# Fitting a minibinder to an archaeal cyclophilin-like protein

A surface that mixes exposed hydrophobic side chains with arginines and serine-bearing loops poses an awkward chemical problem: a binder must cover the greasy parts without stranding polar groups away from water. This site, on an archaeal cyclophilin TM1367-like domain-containing protein, presented just such a mixture.

Target sequence: MIIILFIDASRGLSHGKSVRPIYLGQPAIVILSDRPGSEVSRPRVVFSIEGVGDATGEFHRFASPRTADAILRQVPIGGRIVRYGEEIYFQISVKAPSENPRTSIEVGGIAYWPMGSAVCVFYGPTKPYSPVNRLGKITQGLELFRNVKEGTIVTIRKG

Starting 90-residue minibinder: MNKFPNQKTLDWKKFKDENGKTKYVILFKDGDNYLVSLHIEGSDTEVKVYLKDLKQAKKTFKRTVELGKTLTMREVAETIAEELAEEAKQ

Predicted structure:
């Protein structure tokens, strides 16, 4: 369910049918949404896995805002896959400090690992080697990571 | 194309509400506009407040944190909208 409240200085609140927010010159627009995929807070990304295919994901800027900003500014960005339990990781050129560190990540989760300067994708239950900054989740194609070979090139790009 | 729009996180706050739920409020710059966004950890539910004025956006950011400690997502959205509508009459 999506609820949009338009604010009109002369008339107060009004309600509109919603698909996506449109800024129409009003002083402010307040939206309550239960749909994923917001362009600002939940930007879409694609993991292009060379020789394998594309997985799609969603960064959650609210999880690790400074880390997410640093990575998204440098997209497209990537590296060579290393396997660790039921996760893969790949070192990237972004160095970021620990931010809201987590010692566990949900299956399907995307995280940044400060110790290795790497993006991690968890395709099964695996405890990170050390605390990680949660970045978001894979929304389609998680299974592609299960059989990817070490050294495979993966690139994160805008979805 | 392969690059994200000109967007920047200006401020953020993580807190627990009175019911123990973890919430985030983020203030974004999005081109010439500002967005205050409230999330509940583990939920797709989001309150988004789009504003043109930075001073108003910073005020709304702080107010959203205050309200988010005790109110539901709907109550926050309605309260913020009512307060902004009242300010616009001034």
């Amino acid at each position: 369910m999506i609820i949009i409240l338009f604010i009109d200085a002369s008339r107060g609140l009004s309600h509109g049918k919603s698909v996506r927010p449109i800024y129409l010159g009003q002083p402010a627009i307040v939206i309550l949404s239960d749909r994923p995929g917001s362009e600002v807070s939940r930007p879409r990304v694609v993991f292009s896995i060379e020789g394998v295919g594309d997985a799609t994901g969603e960064f959650h800027r609210f999880a690790s805002p400074r880390t997410a900003d640093a990575i998204l500014r440098q997209v497209p960005i990537g590296g060579r896959i290393v396997r660790y339990g039921e996760e893969i990781y790949f070192q990237i050129s972004v160095k970021a400090p620990s931010e809201n560190p987590r010692t566990s990540i949900e299956v399907g989760g995307i995280a940044y690992w400060p110790m290795g300067s790497a993006v991690c994708v968890f395709y099964g239950p695996t405890k990170p080697y050390s605390p990680v900054n949660r970045l978001g989740k894979i929304t389609q194609g998680l299974e592609l990571f299960r059989n990817v070979k070490e050294g495979t090139i993966v690139t994160i790009r805008k979805g | 194309m392969n690059k994200f729009p000109n967007q920047k996180t200006l401020d953020w706050k993580k807190f627990k509400d009175e019911n123990g739920k973890t919430k985030y409020v983020i203030l974004f710059k999005d081109g010439d506009n500002y967005l205050v966004s409230l999330h509940i950890e583990g939920s797709d539910t989001e309150v988004k407040v789009y504003l043109k004025d930075l001073k108003q956006a910073k005020k709304t950011f702080k107010r959203t944190v205050e309200l988010g400690k005790t109110l539901t997502m709907r109550e926050v959205a309605e309260t913020i909208a009512e307060e902004l509508a009242e300010e616009a009459k001034q």

Nothing here was measured, as the structures and every effect on binding came from a model that predicts complexes and scores their interfaces. Each design was made by mutating the binder in the best design so far, and was compared with that design.

## 1. Position 37

Changing S to E at position 37 gave a design predicted to bind better, and the mutation was kept. The serine, on the binder's third strand, had only grazed target S41, whereas glutamate hydrogen-bonded to target S38 and S41, so its longer reach probably helped. Nearby, binder E46 traded a hydrogen bond to target S41 for a salt bridge with target R42, which lost its backbone hydrogen bond with binder S43.

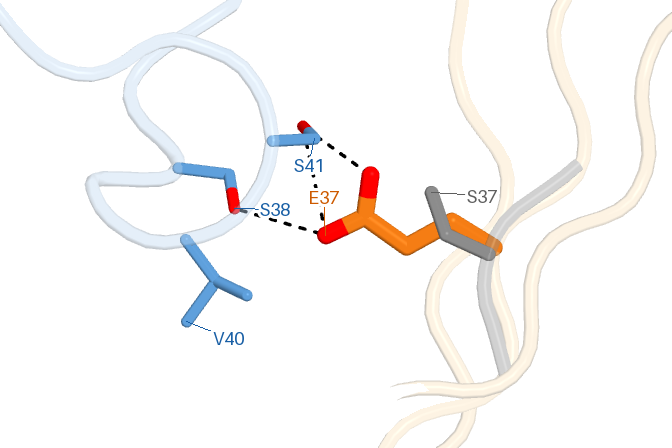
S to E at position 37, with the old side chain gray, the new one orange and target S38, V40 and S41 blue. Throughout, dashed lines are the polar contacts of just the one model drawn; the description keeps to bonds found in a majority of the models.

## 2. Position 46

With E to R at position 46, the design was inferior by the score. This loop residue kept its backbone pairing with target S33 and found a hydrogen bond to target S41, but lost the salt bridge with target R42. Reversing the charge near that arginine was a likely cost, although binder Q7 also lost its contacts with target V40 and R61.

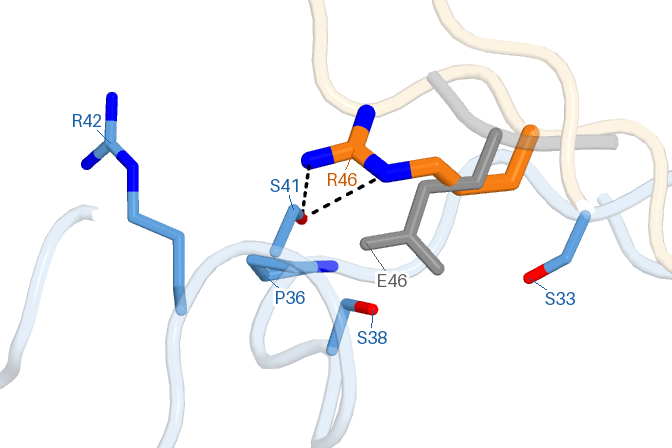
E to R at position 46, beside target S33, S41 and R42.

## 3. Position 50

Mutating Y to K at position 50 made binding less likely, by the model. The backbone hydrogen bond to target I29 survived, but the tyrosine's packing against target P21 and I31 did not. A flexible, charged lysine seemed a poor substitute for a ring on that nonpolar surface.

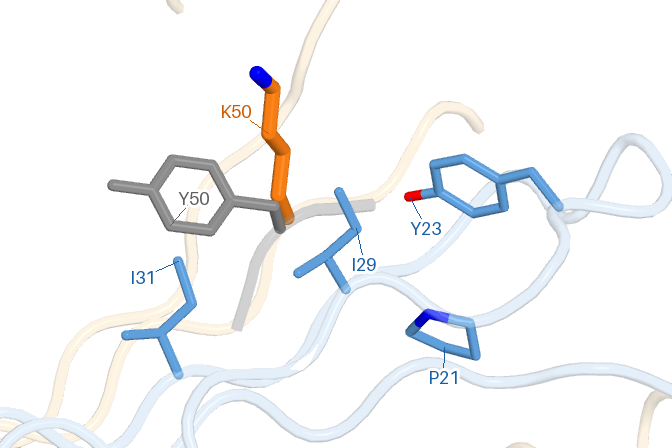
Y to K at position 50, with target P21, Y23, I29 and I31.

## 4. Position 82

The mutation E to V at position 82 left predicted binding about the same and was not kept. The glutamate, on the binder's second helix, had only brushed target L13, and valine made no lasting contact, so little was apparently at stake.

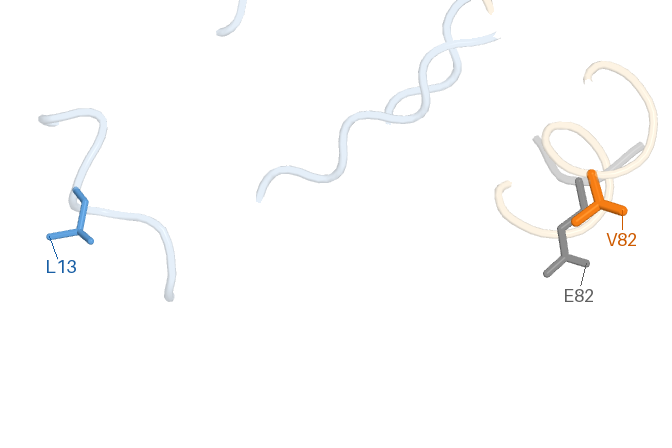
E to V at position 82, near target L13.

## 5. Positions 33, 44 and 52

Together, N to W at position 33, D to I at position 44 and K to I at position 52 were predicted to bind far worse. Binder D44 had rested against target P36 and binder K52 against target Y23, while position 33 had no regular partner. The model could not place this more hydrophobic variant reliably, so its contacts offered no explanation and no single mutation could be blamed.

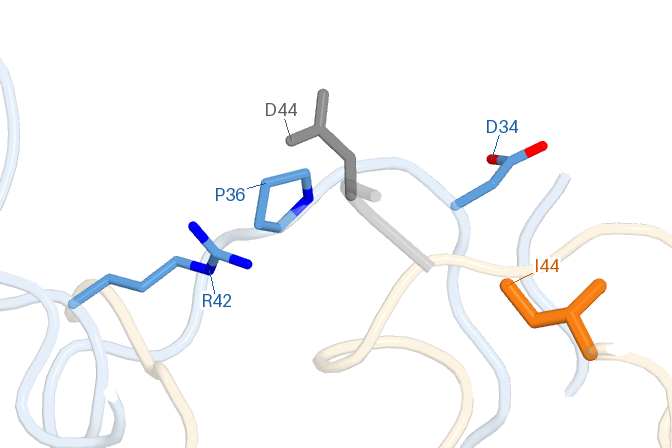
D to I at position 44, laid onto the earlier design's pose beside target D34, P36 and R42.

## 6. Position 49

Swapping V to I at position 49 produced a design comparable by the score, so valine stayed. Both side chains lay against target V30, and the extra carbon found no new partner.

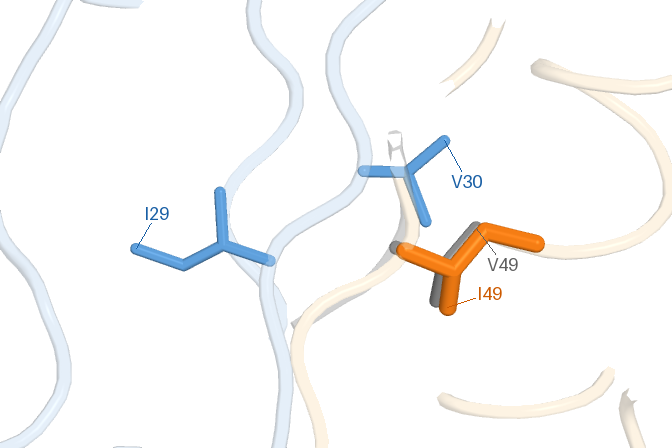
V to I at position 49, with target I29 and V30.

## 7. Position 4

The design with F to D at position 4 was predicted to bind worse. From a loop near the binder's N-terminus, phenylalanine had nestled among target P43, V45, L72, V75 and K158. Aspartate only skimmed the lysine, suggesting that this largely nonpolar patch rewarded hydrophobic bulk more than an opposite charge.

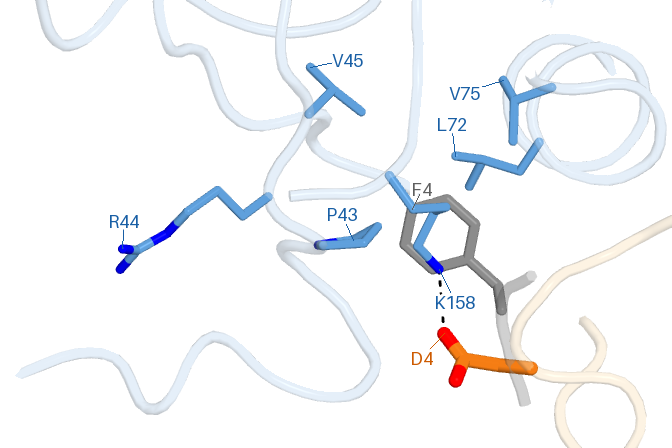
F to D at position 4, among target P43, V45, L72, V75 and K158.

## 8. Position 11

After D to E at position 11, binding was about as likely as before, by the model, and the change was dropped. Neither acid made steady contact with the target from this spot on the first strand.

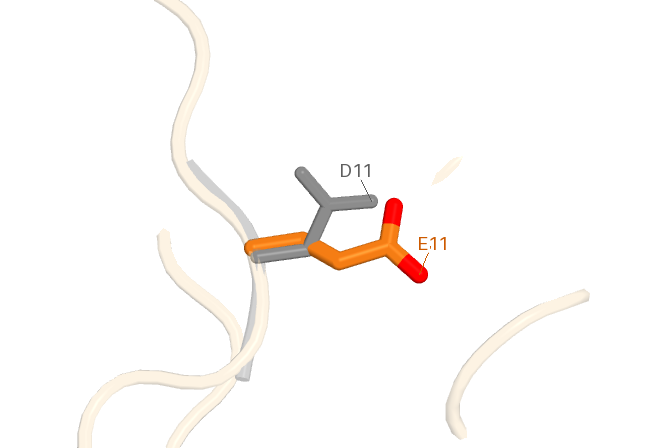
D to E at position 11, with no target residue close enough to draw.

## 9. Position 37

Changing E to K at position 37 made the design far inferior by the score. The glutamate that had hydrogen-bonded to target S38 and S41 was gone, and the model found no trustworthy arrangement for the complex. A positive charge may have been unwelcome beside a target loop that also carried R42.

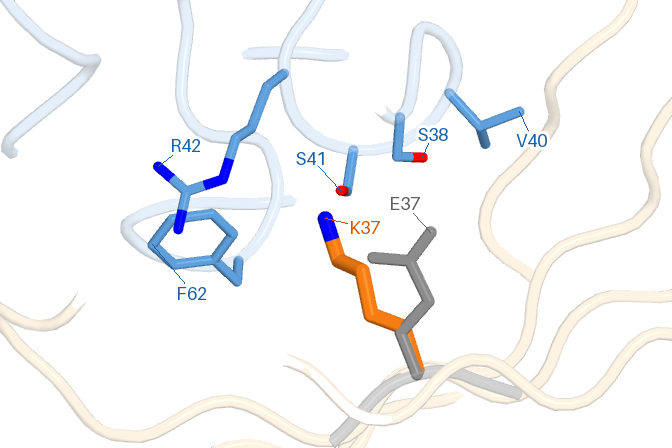
E to K at position 37, laid onto the earlier design's pose near target S38, S41, R42 and F62.

## 10. Positions 33, 49 and 81

Combining N to F at position 33, V to W at position 49 and A to Y at position 81 made binding far less likely, by the model. Position 33 stayed out of contact and position 49 still met target V30, but tyrosine lost the alanine's packing against target L5 and V30. The binder shifted, and its R74 left target L32. Crowding by the larger rings was plausible, though their effects could not be separated.

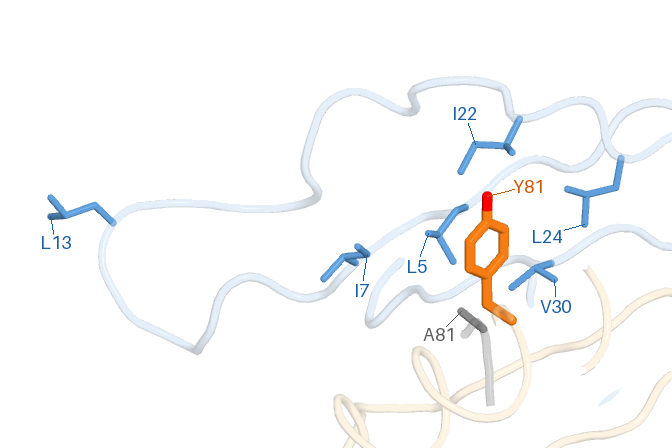
A to Y at position 81, with target L5, I7 and V30 among the surrounding residues.

## 11. Position 2

With N to R at position 2, the design was predicted to bind about equally well and was set aside. Asparagine had lightly touched target V75, P76 and K158. Arginine lay along that lysine and hydrogen-bonded to the backbone of target G159, but repulsion between the like charges may have cancelled any benefit.

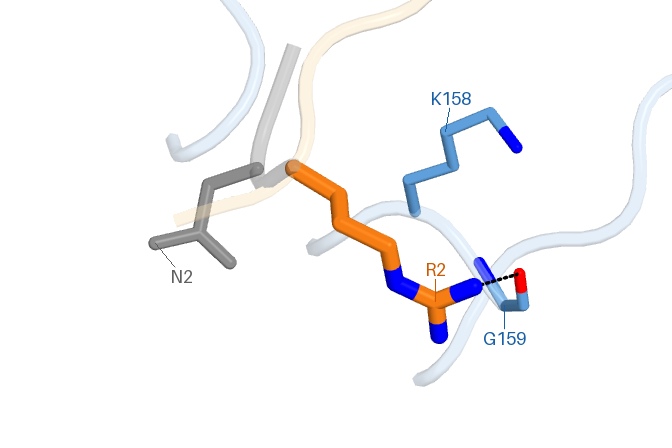
N to R at position 2, beside target K158 and G159.

## 12. Positions 21, 28 and 48

The combination of K to N at position 21, F to W at position 28 and K to P at position 48 was superior by the score and became the best design so far. Position 21 remained off the interface, and tryptophan covered target V40, S41 and R61, as phenylalanine had. Proline, which has no backbone NH, gave up the lysine's backbone pairing with target I31 and leaned against it instead.

The binder also moved. Its Y50 lost contact with target I29 and I31, its T9 and Y24 gained hydrogen bonds to target R66 and R102 respectively, and its D44 formed a salt bridge with target R42. This design alone could not show which mutation deserved credit.

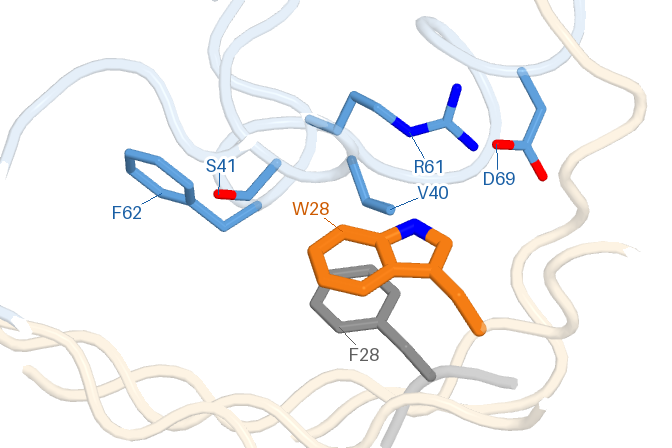
F to W at position 28, with target V40, S41, R61 and F62.

## 13. Position 5

Mutating P to K at position 5 gave a design predicted to bind worse. Neither residue did much directly: proline grazed target K158, and lysine target R73. However, the pose changed, separating binder F4 from target V45 and binder Q7 from target V40, despite some new contacts elsewhere. Proline's rigidity may have held this loop in place.

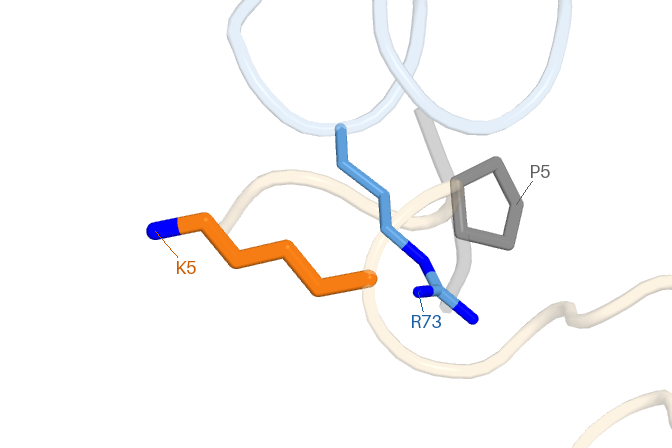
P to K at position 5 near target R73, with the old binder laid onto the new pose.

## 14. Positions 3, 26 and 35

A design carrying K to T at position 3, I to R at position 26 and L to F at position 35 was far inferior by the score. Binder K3 had been peripheral, but binder I26 and L35 had sat against target F62 and V40 respectively. Added charge or bulk may have disrupted that hydrophobic packing, but with no dependable pose the cause remained uncertain.

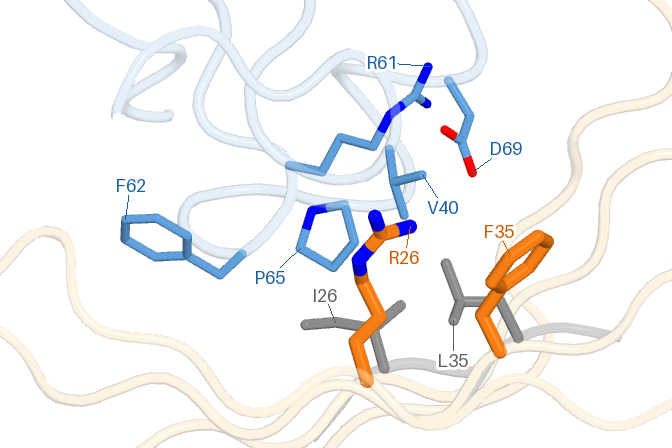
I to R at position 26 and L to F at position 35, near target V40, R61 and F62.

## 15. Position 28

Reverting W to F at position 28 made binding far less likely, by the model. The smaller ring still met target V40, S41 and R61, but the binder shifted, and its Y24 exchanged a hydrogen bond to target R102 for contact with target F62. This isolated tryptophan as important alongside binder N21 and P48, perhaps because its broader ring set how the sheet sat on the target.

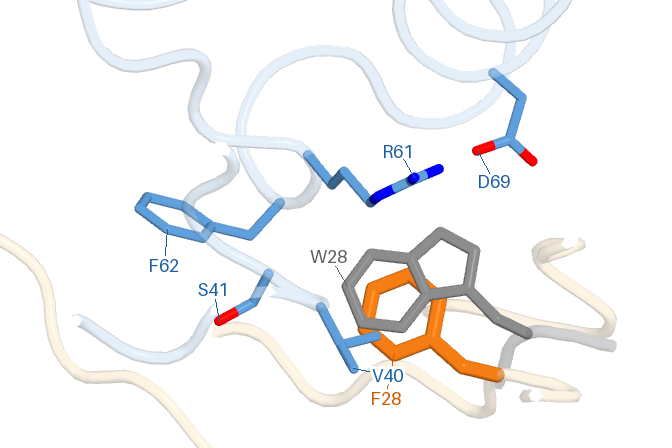
W to F at position 28, with target V40, S41, R61 and F62.

## 16. Position 26

The design with I to V at position 26 was predicted to bind better and became the best design so far. Valine preserved the contact with target F62, while binder Q7 gained a backbone hydrogen bond to target R61. Trimming a carbon may have let the surfaces settle together more comfortably.

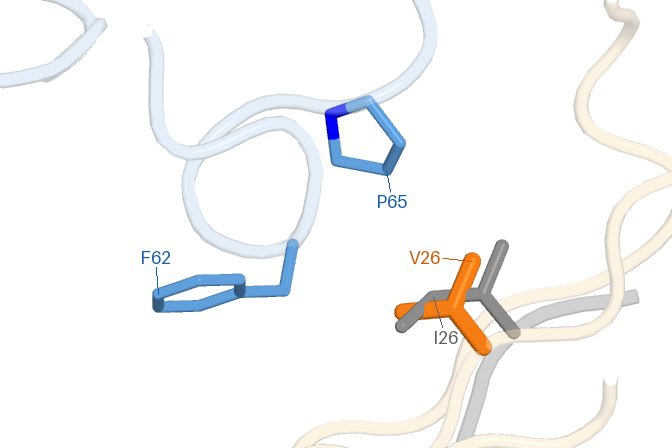
I to V at position 26, beside target F62 and P65.

## 17. Positions 6, 28 and 40

Introducing N to S at position 6, W to F at position 28 and I to Q at position 40 left the design far inferior by the score. Positions 6 and 40 had no steady target contact before or after. Phenylalanine failed to reach target F62, which tryptophan had by then been touching. Binder Q7 also lost its hydrogen bonds to target R61, and binder D44 its salt bridge with target R42. This echoed design 15, though the other mutations may have contributed.

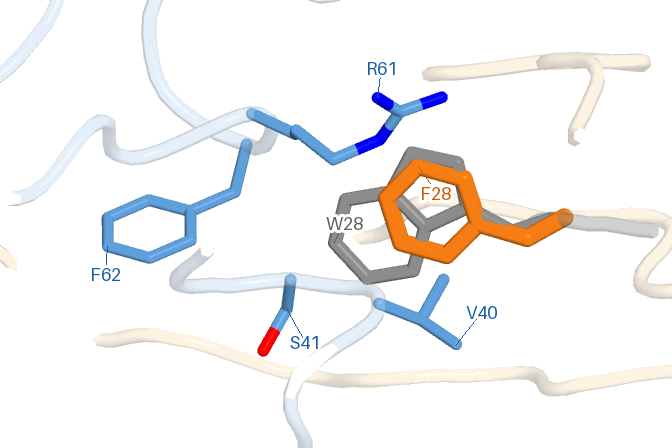
W to F at position 28, near target V40, S41, R61 and F62.

## 18. Position 37

Changing E to F at position 37 made little difference to predicted binding, so glutamate stayed. The ring replaced a hydrogen bond to target S41 with packing against target S41 and F62, while binder W28 lost touch with the latter. Packing could apparently stand in for hydrogen bonding here, so a negative charge was not essential.

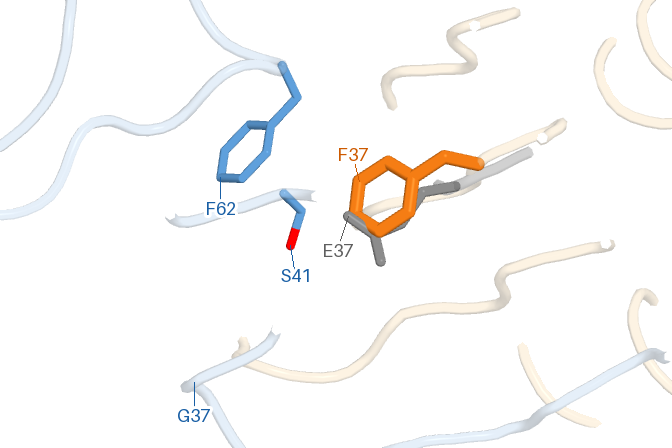
E to F at position 37, with target G37, S41 and F62.

## What this target wants

Design 16 was the best overall and was predicted to bind far better than the start, with a confidently modelled interface. It carried K to N at position 21, I to V at position 26, F to W at position 28, S to E at position 37 and K to P at position 48.

Final sequence: MNKFPNQKTLDWKKFKDENGNTKYVVLWKDGDNYLVELHIEGSDTEVPVYLKDLKQAKKTFKRTVELGKTLTMREVAETIAEELAEEAKQ

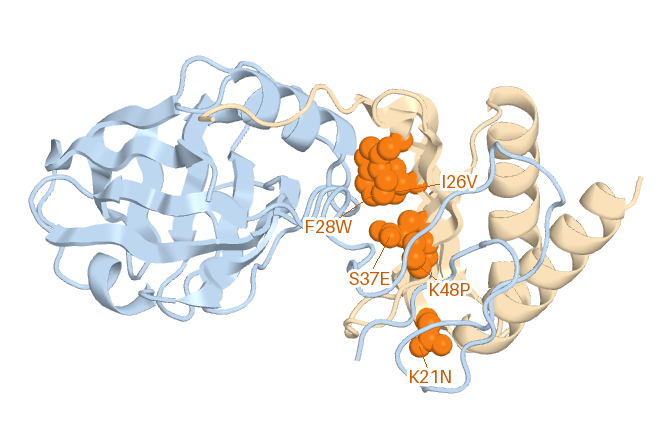
The final complex, with the target pale blue, the binder pale orange and side chains that differ from the start as orange spheres.

The predictions favored a hydrophobic sheet face over target V40 and F62, with tryptophan at binder position 28, a compact valine at 26 and leucine retained at 35. They also favored phenylalanine at binder position 4, against the patch around target V45, L72 and V75, followed by proline at 5. Around these anchors, binder Q7, T9 and Y24 supplied hydrogen bonds, binder E41 paired with target R102, and binder D44 and E46 with target R42. Binder position 37 did best with a side chain that reached target S41, whether glutamate or phenylalanine.

By the model, the changes to avoid in the binder were positive charge at 37 or 46, a smaller ring at 28, and aspartate at 4 or lysine at 5 or 50. Adding several bulky hydrophobic residues at once also fared badly in the predictions.